The target was a bacterial plasmid stabilization protein.

Target sequence: MYKVVLTKQAENFFNLVMKSQPQMGLRISKVIDLLSEEPQCGVPLHGELKGLYKYRVGTYRIIYQISHSKLIITVIDK

Starting antibody Fv, with its heavy chain (HC) and light chain (LC) each numbered sequentially: VH: EVQLVESGGGLVQPGGSLRLSCAASGFTIKNYDIHWVRQAPGKGLEWVAYIDASDGATSYADSVKGRFTISADTSKNTAYLQMNSLRAEDTAVYYCARRSEDYPRTMEYWGQGTLVTVSS VL: DIQMTQSPSSLSASVGDRVTITCRASQSVRDQLAWYQQKPGKAPKLLIYSTSLLASGVPSRFSGSRSGTDFTLTISSLQPEDFATYYCQQVLYRPTTFGQGTKVEIK

Predicted starting complex, target first:
């Protein structure tokens, strides 16, 4: 299980979602928990984003990476 | 209302080509993965391919890799499956499906299917 | 790839019967398992997601459960409209994979 770390950008956007769409925010949170245990279930990205992964929830996507023992949530966007 | 309508199925000889269309309405395909799932007569469901129209990411089942190409035209809200080098074992009803908004990776909306028959 | 093995391949049952269908994953897929119903000539219909949660509009006679890698779909009192083929699908690992199906027929 990886320790979850959100970038400032990801945290700000996640807090916005939690405020405006709390049910979607909860679903995003559950996906982050899943990714901390099964990070390979996301889709690997290529090109300039090589080394990153994505996982879609509704119209949102979670962009993340694994660094040592951490799951780094880099971006949450539409 | 979310709808998906497949078209382009038909009878084709082995080695031939066919292009299937999946016209979407009630949502914007740019925001969702679109999948193709096929079902041979009297058989079960087999996932074939998906596309994420937002960034063009694609994936294919090993059984069709190199022969099939999935694509999307967001201006027409339509996904396509180009099928080349068709074989008898590709004979199936082809469904397009959209994932659930709330339940990741499940296929909540399905089209009616279009039949592809590969026979000499 | 994750293999999903359903049993039985088919069964015959009467209206009012309790029906149980199983699906075994070749390795853990956690709770990331869906069930679909398909009637002849129709597209599949999502019944259950996340092992046990009912999709919108699905009757409460349908339920799902898990024990390790074994998943069960139960119909508590079979109705005439439930004669169909049922498929499980694991959605944790790529590629997503389906079980081979279980056909429920009228006795």
């Amino acid at each position: 299980m990886y320790k979850v770390v959100l970038t400032k950008q990801a945290e700000n956007f996640f807090n916005l979602v939690m405020k405006s769409q709390p049910q979607m925010g909860l679903r995003i949170s559950k996906v982050i928990d899943l990714l901390s245990e099964e990070p390979q279930c996301g889709v690997p990205l290529h090109g300039e984003l090589k080394g990153l992964y994505k996982y879609r929830v509704g119209t949102y996507r979670i962009i993340y990476q694994i660094s040592h023992s951490k799951l780094i949530i880099t971006v949450i966007d539409k | 209302e979310v709808q998906l309508v497949e078209s382009g199925g038909g009878l084709v000889q082995p080695g031939g080509s066919l292009r299937l269309s999946c016209a979407a309405s009630g949502f914007t395909i740019k925001n969702y993965d679109i999948h193709w799932v096929r079902q041979a007569p009297g058989k079960g469901l087999e996932w074939v391919a998906y596309i994420d129209a937002s960034d063009g990411a694609t994936s294919y089942a090993d059984s069709v890799k190199g022969r099939f190409t999935i694509s999307a035209d967001t201006s027409k809200n339509t996904a396509y499956l180009q099928m080349n080098s068709l074989r008898a074992e590709d004979t199936a009803v082809y469904y397009c499906a959209r994932r659930s908004e709330d339940y990741p990776r499940t296929m909540e909306y399905w089209g009616q299917g279009t039949l592809v028959t590969v026979s000499s | 790839d994750i293999q999903m093995t359903q049993s039985p391949s088919s069964l015959s049952a009467s209206v009012g019967d309790r029906v149980t269908i199983t699906c075994r994953a070749s390795q853990s897929v956690r709770d990331q398992l869906a069930w679909y119903q398909q009637k002849p000539g129709k597209a599949p219909k999502l019944l259950i997601y996340s092992t046990s949660l009912l999709a919108s509009g699905v009757p409460s006679r349908f339920s799902g459960s898990r024990s390790g890698t074994d998943f069960t779909l139960t119909i508590s009192s079979l109705q005439p409209e439930d004669f169909a083929t049922y498929y499980c699908q694991q959605v944790l690992y790529r590629p997503t994979t389906f079980g081979q199906g279980t056909k429920v027929e009228i006795k």

All structures and binding effects described here were predicted by computation, and none was measured.

## Trial 1: HC Y50N and LC R30Y

HC Y50N replaced a tyrosine that grazed target Val43, while LC R30Y replaced an arginine that formed a salt bridge with target Glu37 and lay against Leu34 and Glu38. Predicted affinity was lower than for the starting design, which remained the reference, the best design so far. No reliable pose emerged. Losing the positive charge beside the glutamates may have mattered, but the mutations were not tested separately.

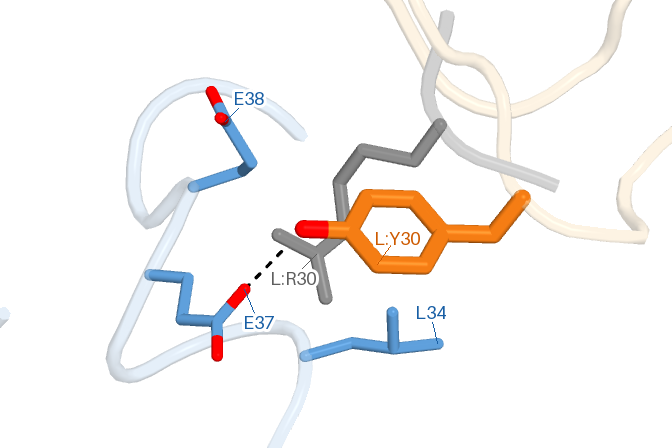
LC R30Y near target Leu34, Glu37 and Glu38, with the old side chain in gray, the new one in orange and target residues in blue. Dashes in these pictures mark polar contacts in a single prediction; the text counts only contacts that most of the models share.

## Trial 2: HC A57T

HC Ala57, in CDR-H2, made only marginal contact with target Lys54. A57T was predicted to be tolerated without benefit, and the reference was kept. The threonine hydrogen-bonded to Lys54 and packed against it, and LC Gln32 settled against target Leu34, but these contacts evidently added little.

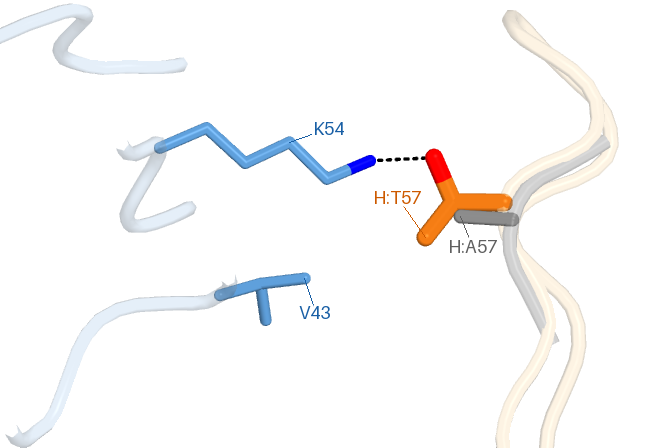
HC A57T with target Val43 and Lys54.

## Trial 3: LC Q32I

LC Gln32, in CDR-L1, brushed target Leu34 and Tyr55. The Q32I variant was expected to be a much weaker binder and was discarded. It could not be placed confidently on the target. Such light original contacts do not explain the loss, although a branched, nonpolar side chain may have fitted poorly here.

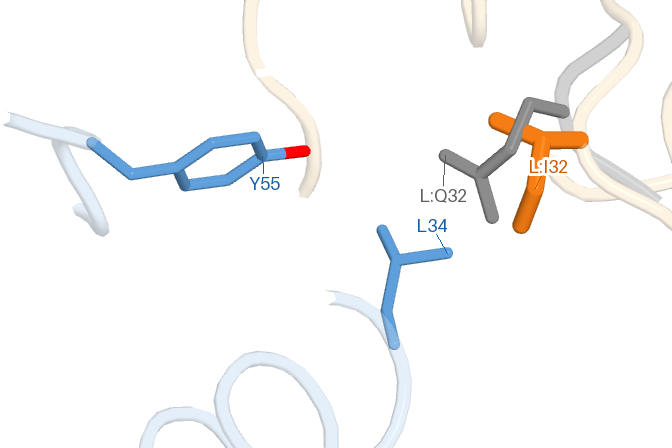
LC Q32I with target Leu34 and Tyr55.

## Trial 4: HC R99A

HC Arg99, in CDR-H3, hydrogen-bonded to the backbone of target Gly58 and lay against Arg56, a like charge. R99A left predicted affinity essentially unchanged and was not adopted. Alanine made no steady contact, but target Arg56 gained a salt bridge with HC Asp33 and a backbone hydrogen bond from HC Asn31. These gains and the relief of repulsion may have offset the lost contacts.

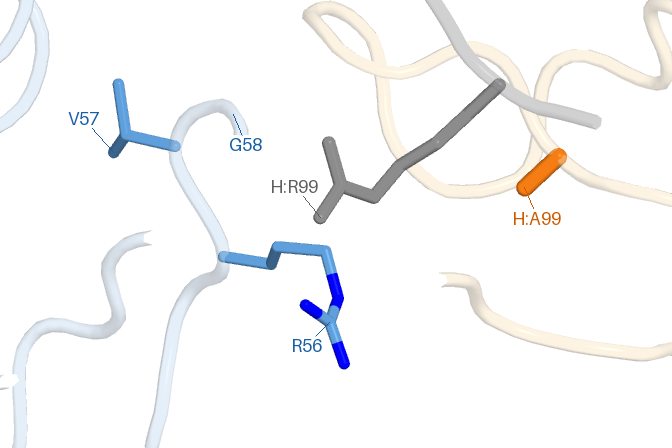
HC R99A with target Arg56, Val57 and Gly58.

## Trial 5: HC D52N

HC Asp52, in CDR-H2, formed salt bridges with target Lys54 and Arg56. D52N was predicted to be severely damaging, so the reference stood. The variant had no dependable pose. Because asparagine is nearly the same size as aspartate but neutral, the negative charge was probably what this basic patch required.

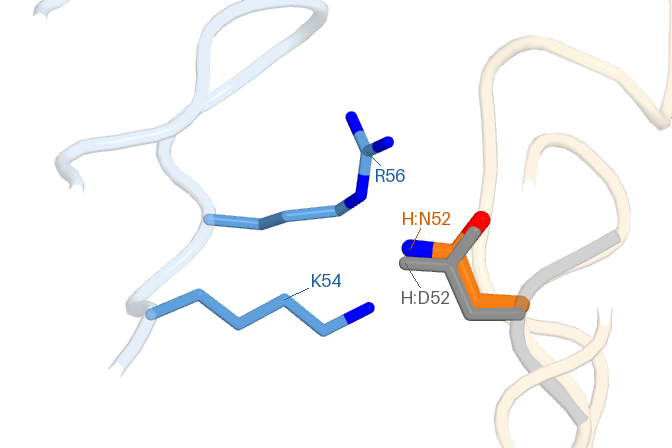
HC D52N, overlaid on the reference pose, with target Lys54 and Arg56.

## Trial 6: HC D52Y and R105K

HC D52Y replaced the same bridging aspartate, and HC R105K replaced an arginine that hydrogen-bonded to the backbone of target Cys41 and rested on Tyr55. Predicted affinity was far lower, and both mutations were dropped. The binding mode was uncertain. Given trial 5, losing the charge of HC Asp52 could have been enough, leaving the lysine's share unknown.

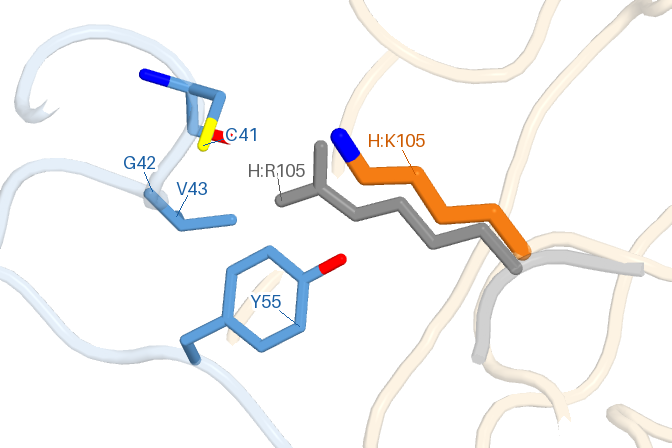
HC R105K, overlaid on the reference pose, with target Cys41, Gly42, Val43 and Tyr55.

## Trial 7: HC D102L and LC R30K

HC D102L changed a CDR-H3 residue that packed against target Arg27 and made a backbone hydrogen bond with it. LC R30K changed the arginine paired with target Glu37. Together they were predicted to be advantageous, and the variant became the reference. HC Leu102 packed on Arg27 without the hydrogen bond, while LC Lys30 kept the Glu37 salt bridge and the contact with Glu38. Leucine may have suited the aliphatic stem of Arg27, though this trial could not divide the credit.

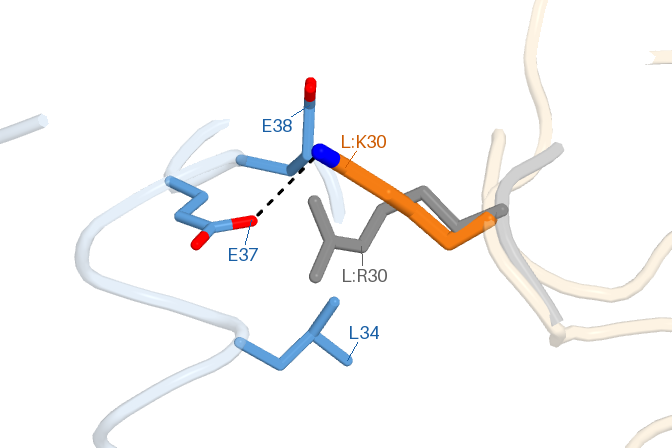
LC R30K with target Leu34, Glu37 and Glu38.

## Trial 8: HC N31H

HC Asn31, in CDR-H1, skimmed target Gly58 and Thr59. N31H was predicted to be neutral and was not retained. The histidine packed against Thr59, but extra contact with this loop apparently counted for little.

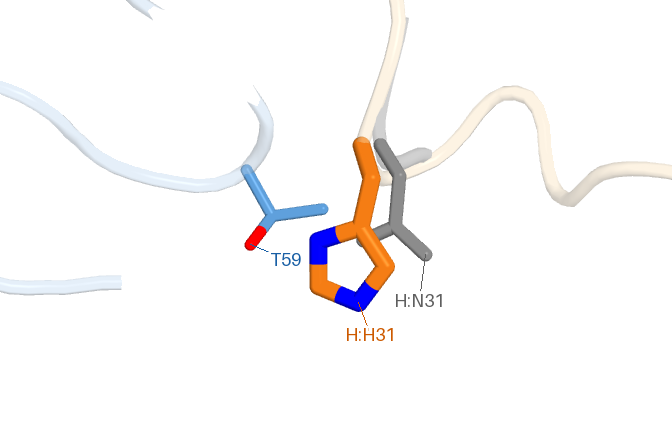
HC N31H with target Thr59.

## Trial 9: HC Y103F and LC Y93N

HC Y103F removed the hydroxyl from a tyrosine resting on target Arg27. LC Y93N replaced a tyrosine that hydrogen-bonded to target Glu38 and packed against Gln40. The variant was expected to bind far more weakly and was set aside. No trustworthy pose was found. The shorter asparagine may have failed to reach Glu38, but either mutation could have been responsible.

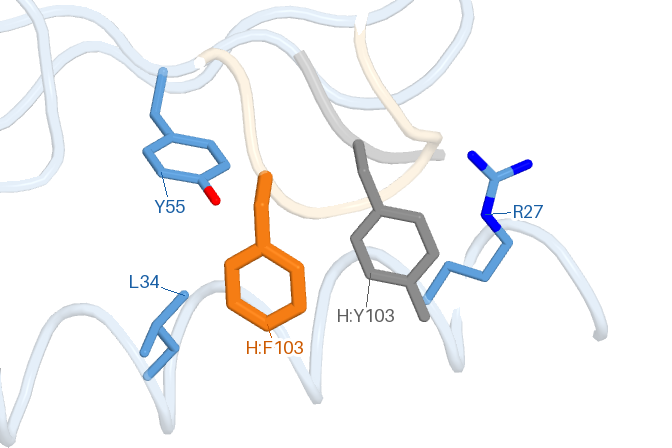
HC Y103F with target Arg27, Leu34 and Tyr55.

## Trial 10: HC R105V

In the reference, HC Arg105 donated a hydrogen bond to the backbone of target Cys41. R105V lowered predicted affinity and was rejected. Valine had no steady target contact, and HC Leu102 lost its packing on target Arg27. A short, nonpolar side chain could not replace the arginine's bond, and the change may also have unsettled CDR-H3.

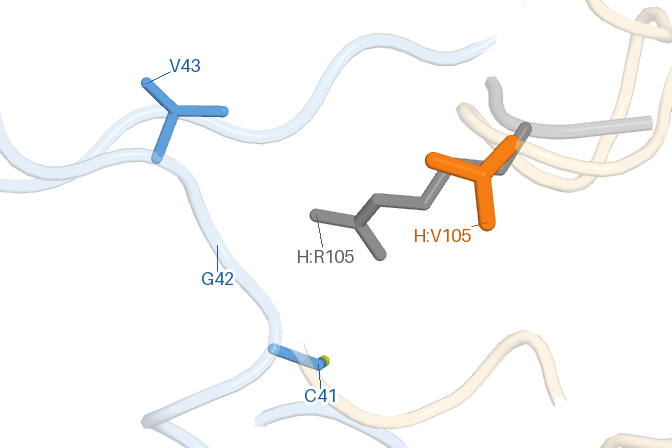
HC R105V with target Cys41, Gly42 and Val43.

## Trial 11: LC K30R

LC K30R restored the original arginine in place of the lysine that paired with target Glu37 and touched Glu38. Predicted affinity was about the same, so lysine stayed. Arginine kept the salt bridge and packed on both glutamates, while LC Arg94 gained contact with target Val43. Either positive residue seemed to serve, which pointed to HC D102L as the main source of the gain in trial 7.

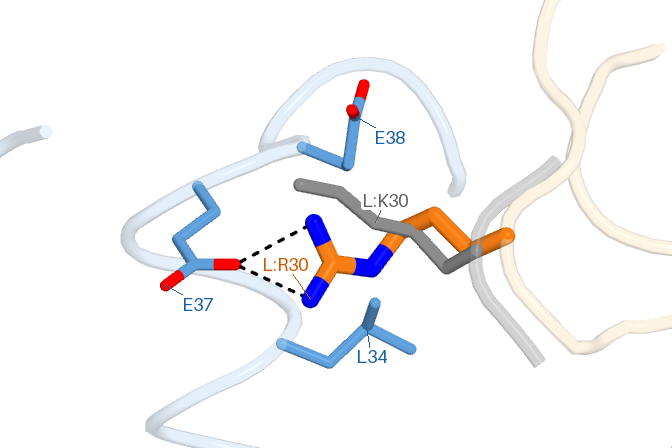
LC K30R with target Leu34, Glu37 and Glu38.

## Trial 12: HC R105M and LC L92F

HC R105M replaced the hydrogen-bond donor to target Cys41, and LC L92F enlarged a CDR-L3 leucine nestled against target Leu34, Glu38 and Cys41. The pair was predicted to be highly damaging and was not kept. The complex could not be modelled with confidence. Methionine lacks a side-chain donor and phenylalanine may have crowded the site, but their effects could not be separated.

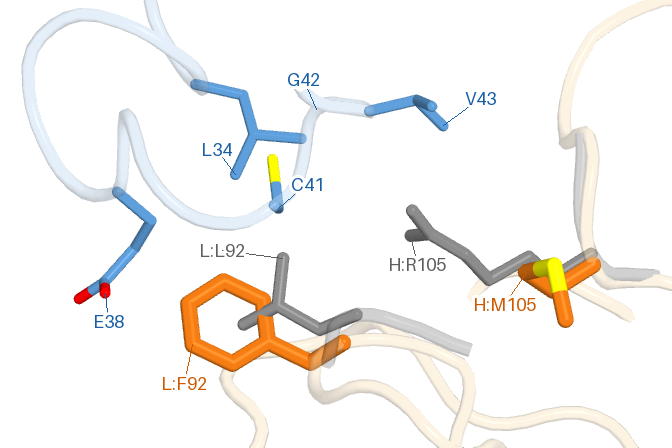
LC L92F and HC R105M, overlaid on the reference pose, with target Leu34, Glu38, Cys41, Gly42 and Val43.

## Trial 13: LC Q32I and Y93N

LC Q32I again replaced the glutamine near target Leu34 and Tyr55, this time alongside LC Y93N, at the tyrosine contacting target Glu38 and Gln40. Predicted affinity fell steeply, and the reference was unchanged. No reliable pose emerged. Since Q32I alone had a similar effect, the trial said little about Y93N.

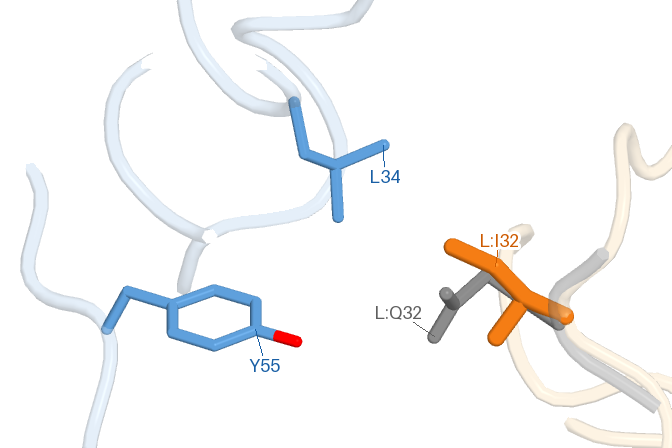
LC Q32I, overlaid on the reference pose, with target Leu34 and Tyr55.

## Trial 14: HC N31D and A57T

HC N31D placed a negative charge at a position that skimmed target Gly58 and Thr59, while HC A57T replaced the alanine grazing target Lys54. This variant was expected to be a stronger binder and became the reference. HC Thr57 again hydrogen-bonded to Lys54 and packed against it, HC Asp31 only brushed Thr59, and LC Arg94 gained packing on target Val43. A57T alone had been neutral in the starting design, so the added charge may have helped near this basic face. However, N31D was never tested alone.

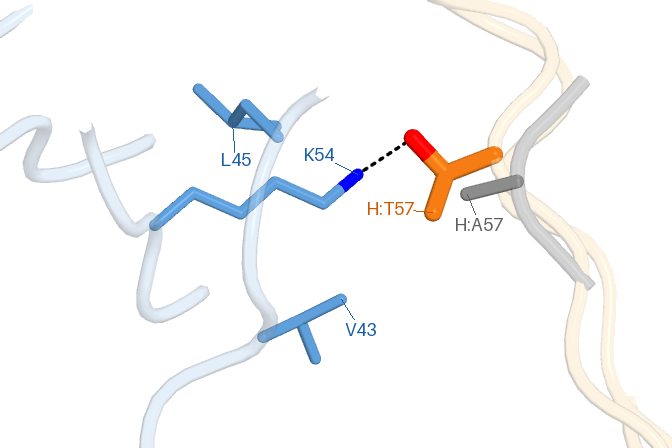
HC A57T with target Val43, Leu45 and Lys54.

## Trial 15: HC L102K

HC Leu102 now made only light contact with target Arg27, Arg56 and Val57. L102K was predicted to be strongly damaging, and leucine was retained. The variant's pose was uncertain. A positive charge near these arginines was probably repelled, whereas both aspartate and leucine had been accommodated.

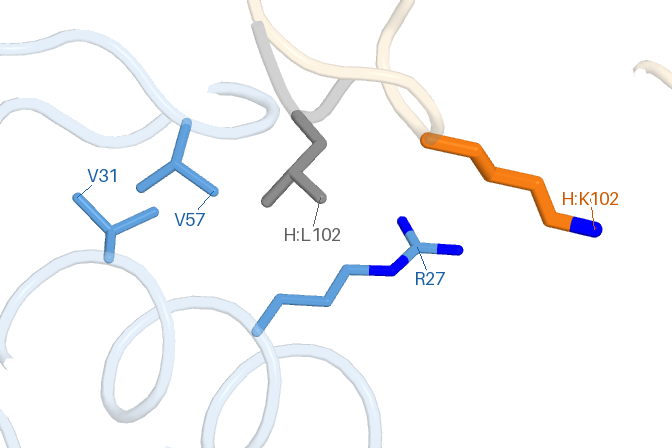
HC L102K, overlaid on the reference pose, with target Arg27, Val31 and Val57.

## Trial 16: LC R94L

LC Arg94, in CDR-L3, hydrogen-bonded to the backbone of target Gly42 and lay against Val43 and Pro44. With R94L, predicted affinity was higher, and the variant became the reference. The leucine itself only grazed Val43, but HC Leu102 gained packing on target Met24, and LC Tyr93 on Cys41. Its own contacts did not explain the gain, which may have come from better seating elsewhere.

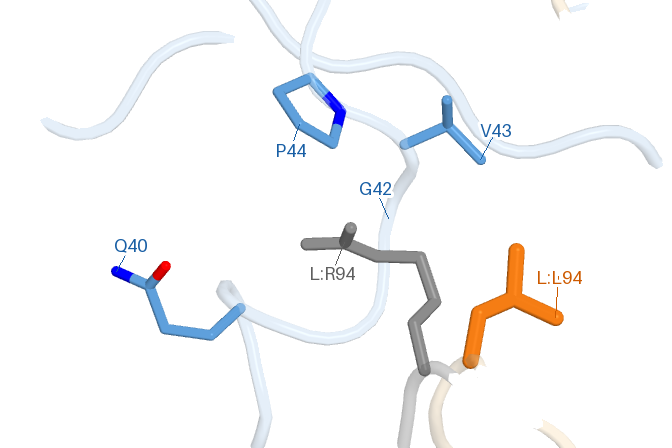
LC R94L with target Gln40, Gly42, Val43 and Pro44.

## Trial 17: LC Y93S

LC Tyr93 hydrogen-bonded to target Glu38 and packed against Gln40 and Cys41. The Y93S variant was expected to be a far weaker binder and was discarded. Serine scarcely reached Gln40 and Cys41, the Glu38 bond disappeared, and LC Leu92 lost its packing on target Leu34. The ring probably supplied both contact surface and reach for the hydroxyl, consistent with the losses in both variants carrying Y93N.

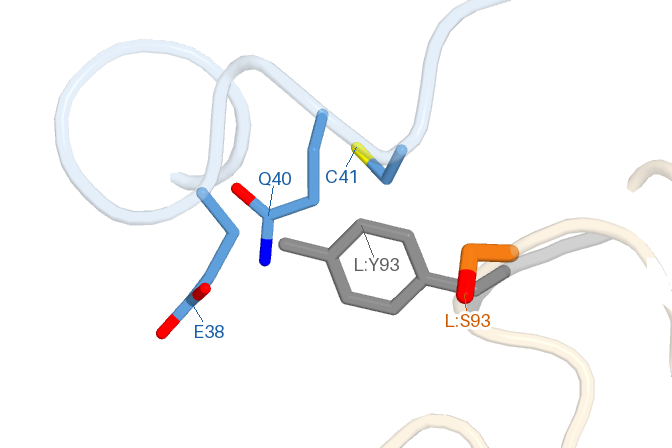
LC Y93S with target Glu38, Gln40 and Cys41.

## Trial 18: HC R105K

HC R105K, now made alone, replaced the arginine bonded to the backbone of target Cys41. It was predicted to be damaging and was not adopted. Lysine preserved that bond, and HC Arg99 gained packing on target Arg56. However, packing was lost between HC Leu102 and target Met24, HC Tyr103 and target Arg27, and LC Lys30 and target Leu34. As with valine, contacts suffered elsewhere, suggesting that arginine helped position the surrounding loops.

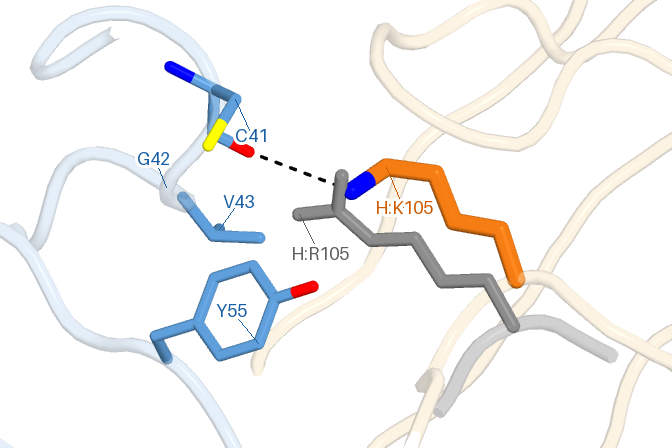
HC R105K with target Cys41, Gly42, Val43 and Tyr55.

## The final design and the target's preferences

The best design came from trial 16 and carried HC N31D, A57T and D102L with LC R30K and R94L. Its interface was modelled with confidence, and its predicted affinity was far higher than at the start.

Final sequence: VH: EVQLVESGGGLVQPGGSLRLSCAASGFTIKDYDIHWVRQAPGKGLEWVAYIDASDGTTSYADSVKGRFTISADTSKNTAYLQMNSLRAEDTAVYYCARRSELYPRTMEYWGQGTLVTVSS VL: DIQMTQSPSSLSASVGDRVTITCRASQSVKDQLAWYQQKPGKAPKLLIYSTSLLASGVPSRFSGSRSGTDFTLTISSLQPEDFATYYCQQVLYLPTTFGQGTKVEIK

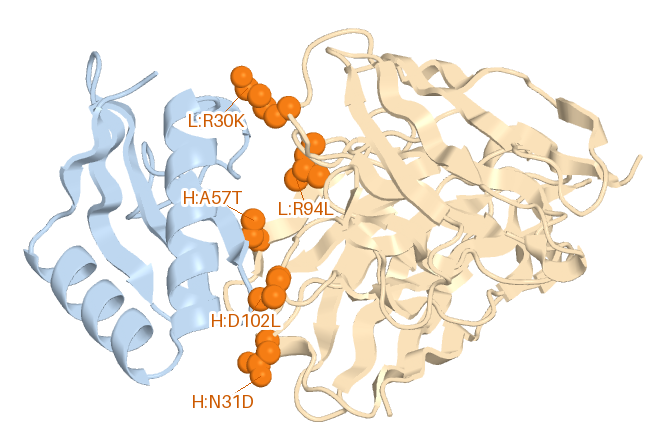
The final complex, with the target in pale blue, the binder in pale orange and side chains that differ from the start as orange spheres.

The predictions favored matching the charge on each side of the site. Target Lys54, Arg56 and Arg61 were met by HC Asp52 and Asp55, and even neutral asparagine could not replace Asp52. Target Glu37 and Glu38 were met by a positive residue at LC 30, either lysine or arginine.

Around target Cys41, the predictions favored tyrosine at LC 93 for packing and the Glu38 hydrogen bond, and arginine specifically at HC 105. Glutamine at LC 32 and leucine at LC 92 were best left beside target Leu34, although Leu92 was never changed alone. Leucine was favored at HC 102, against target Met24 and Arg27, and at LC 94. HC Asp31 and Thr57 helped as a pair, while HC Arg99 appeared dispensable.

The changes to avoid, according to the predictions, were removing the charge at HC 52, placing a positive charge at HC 102, shrinking LC Tyr93, putting isoleucine at LC 32 and replacing HC Arg105, even with lysine.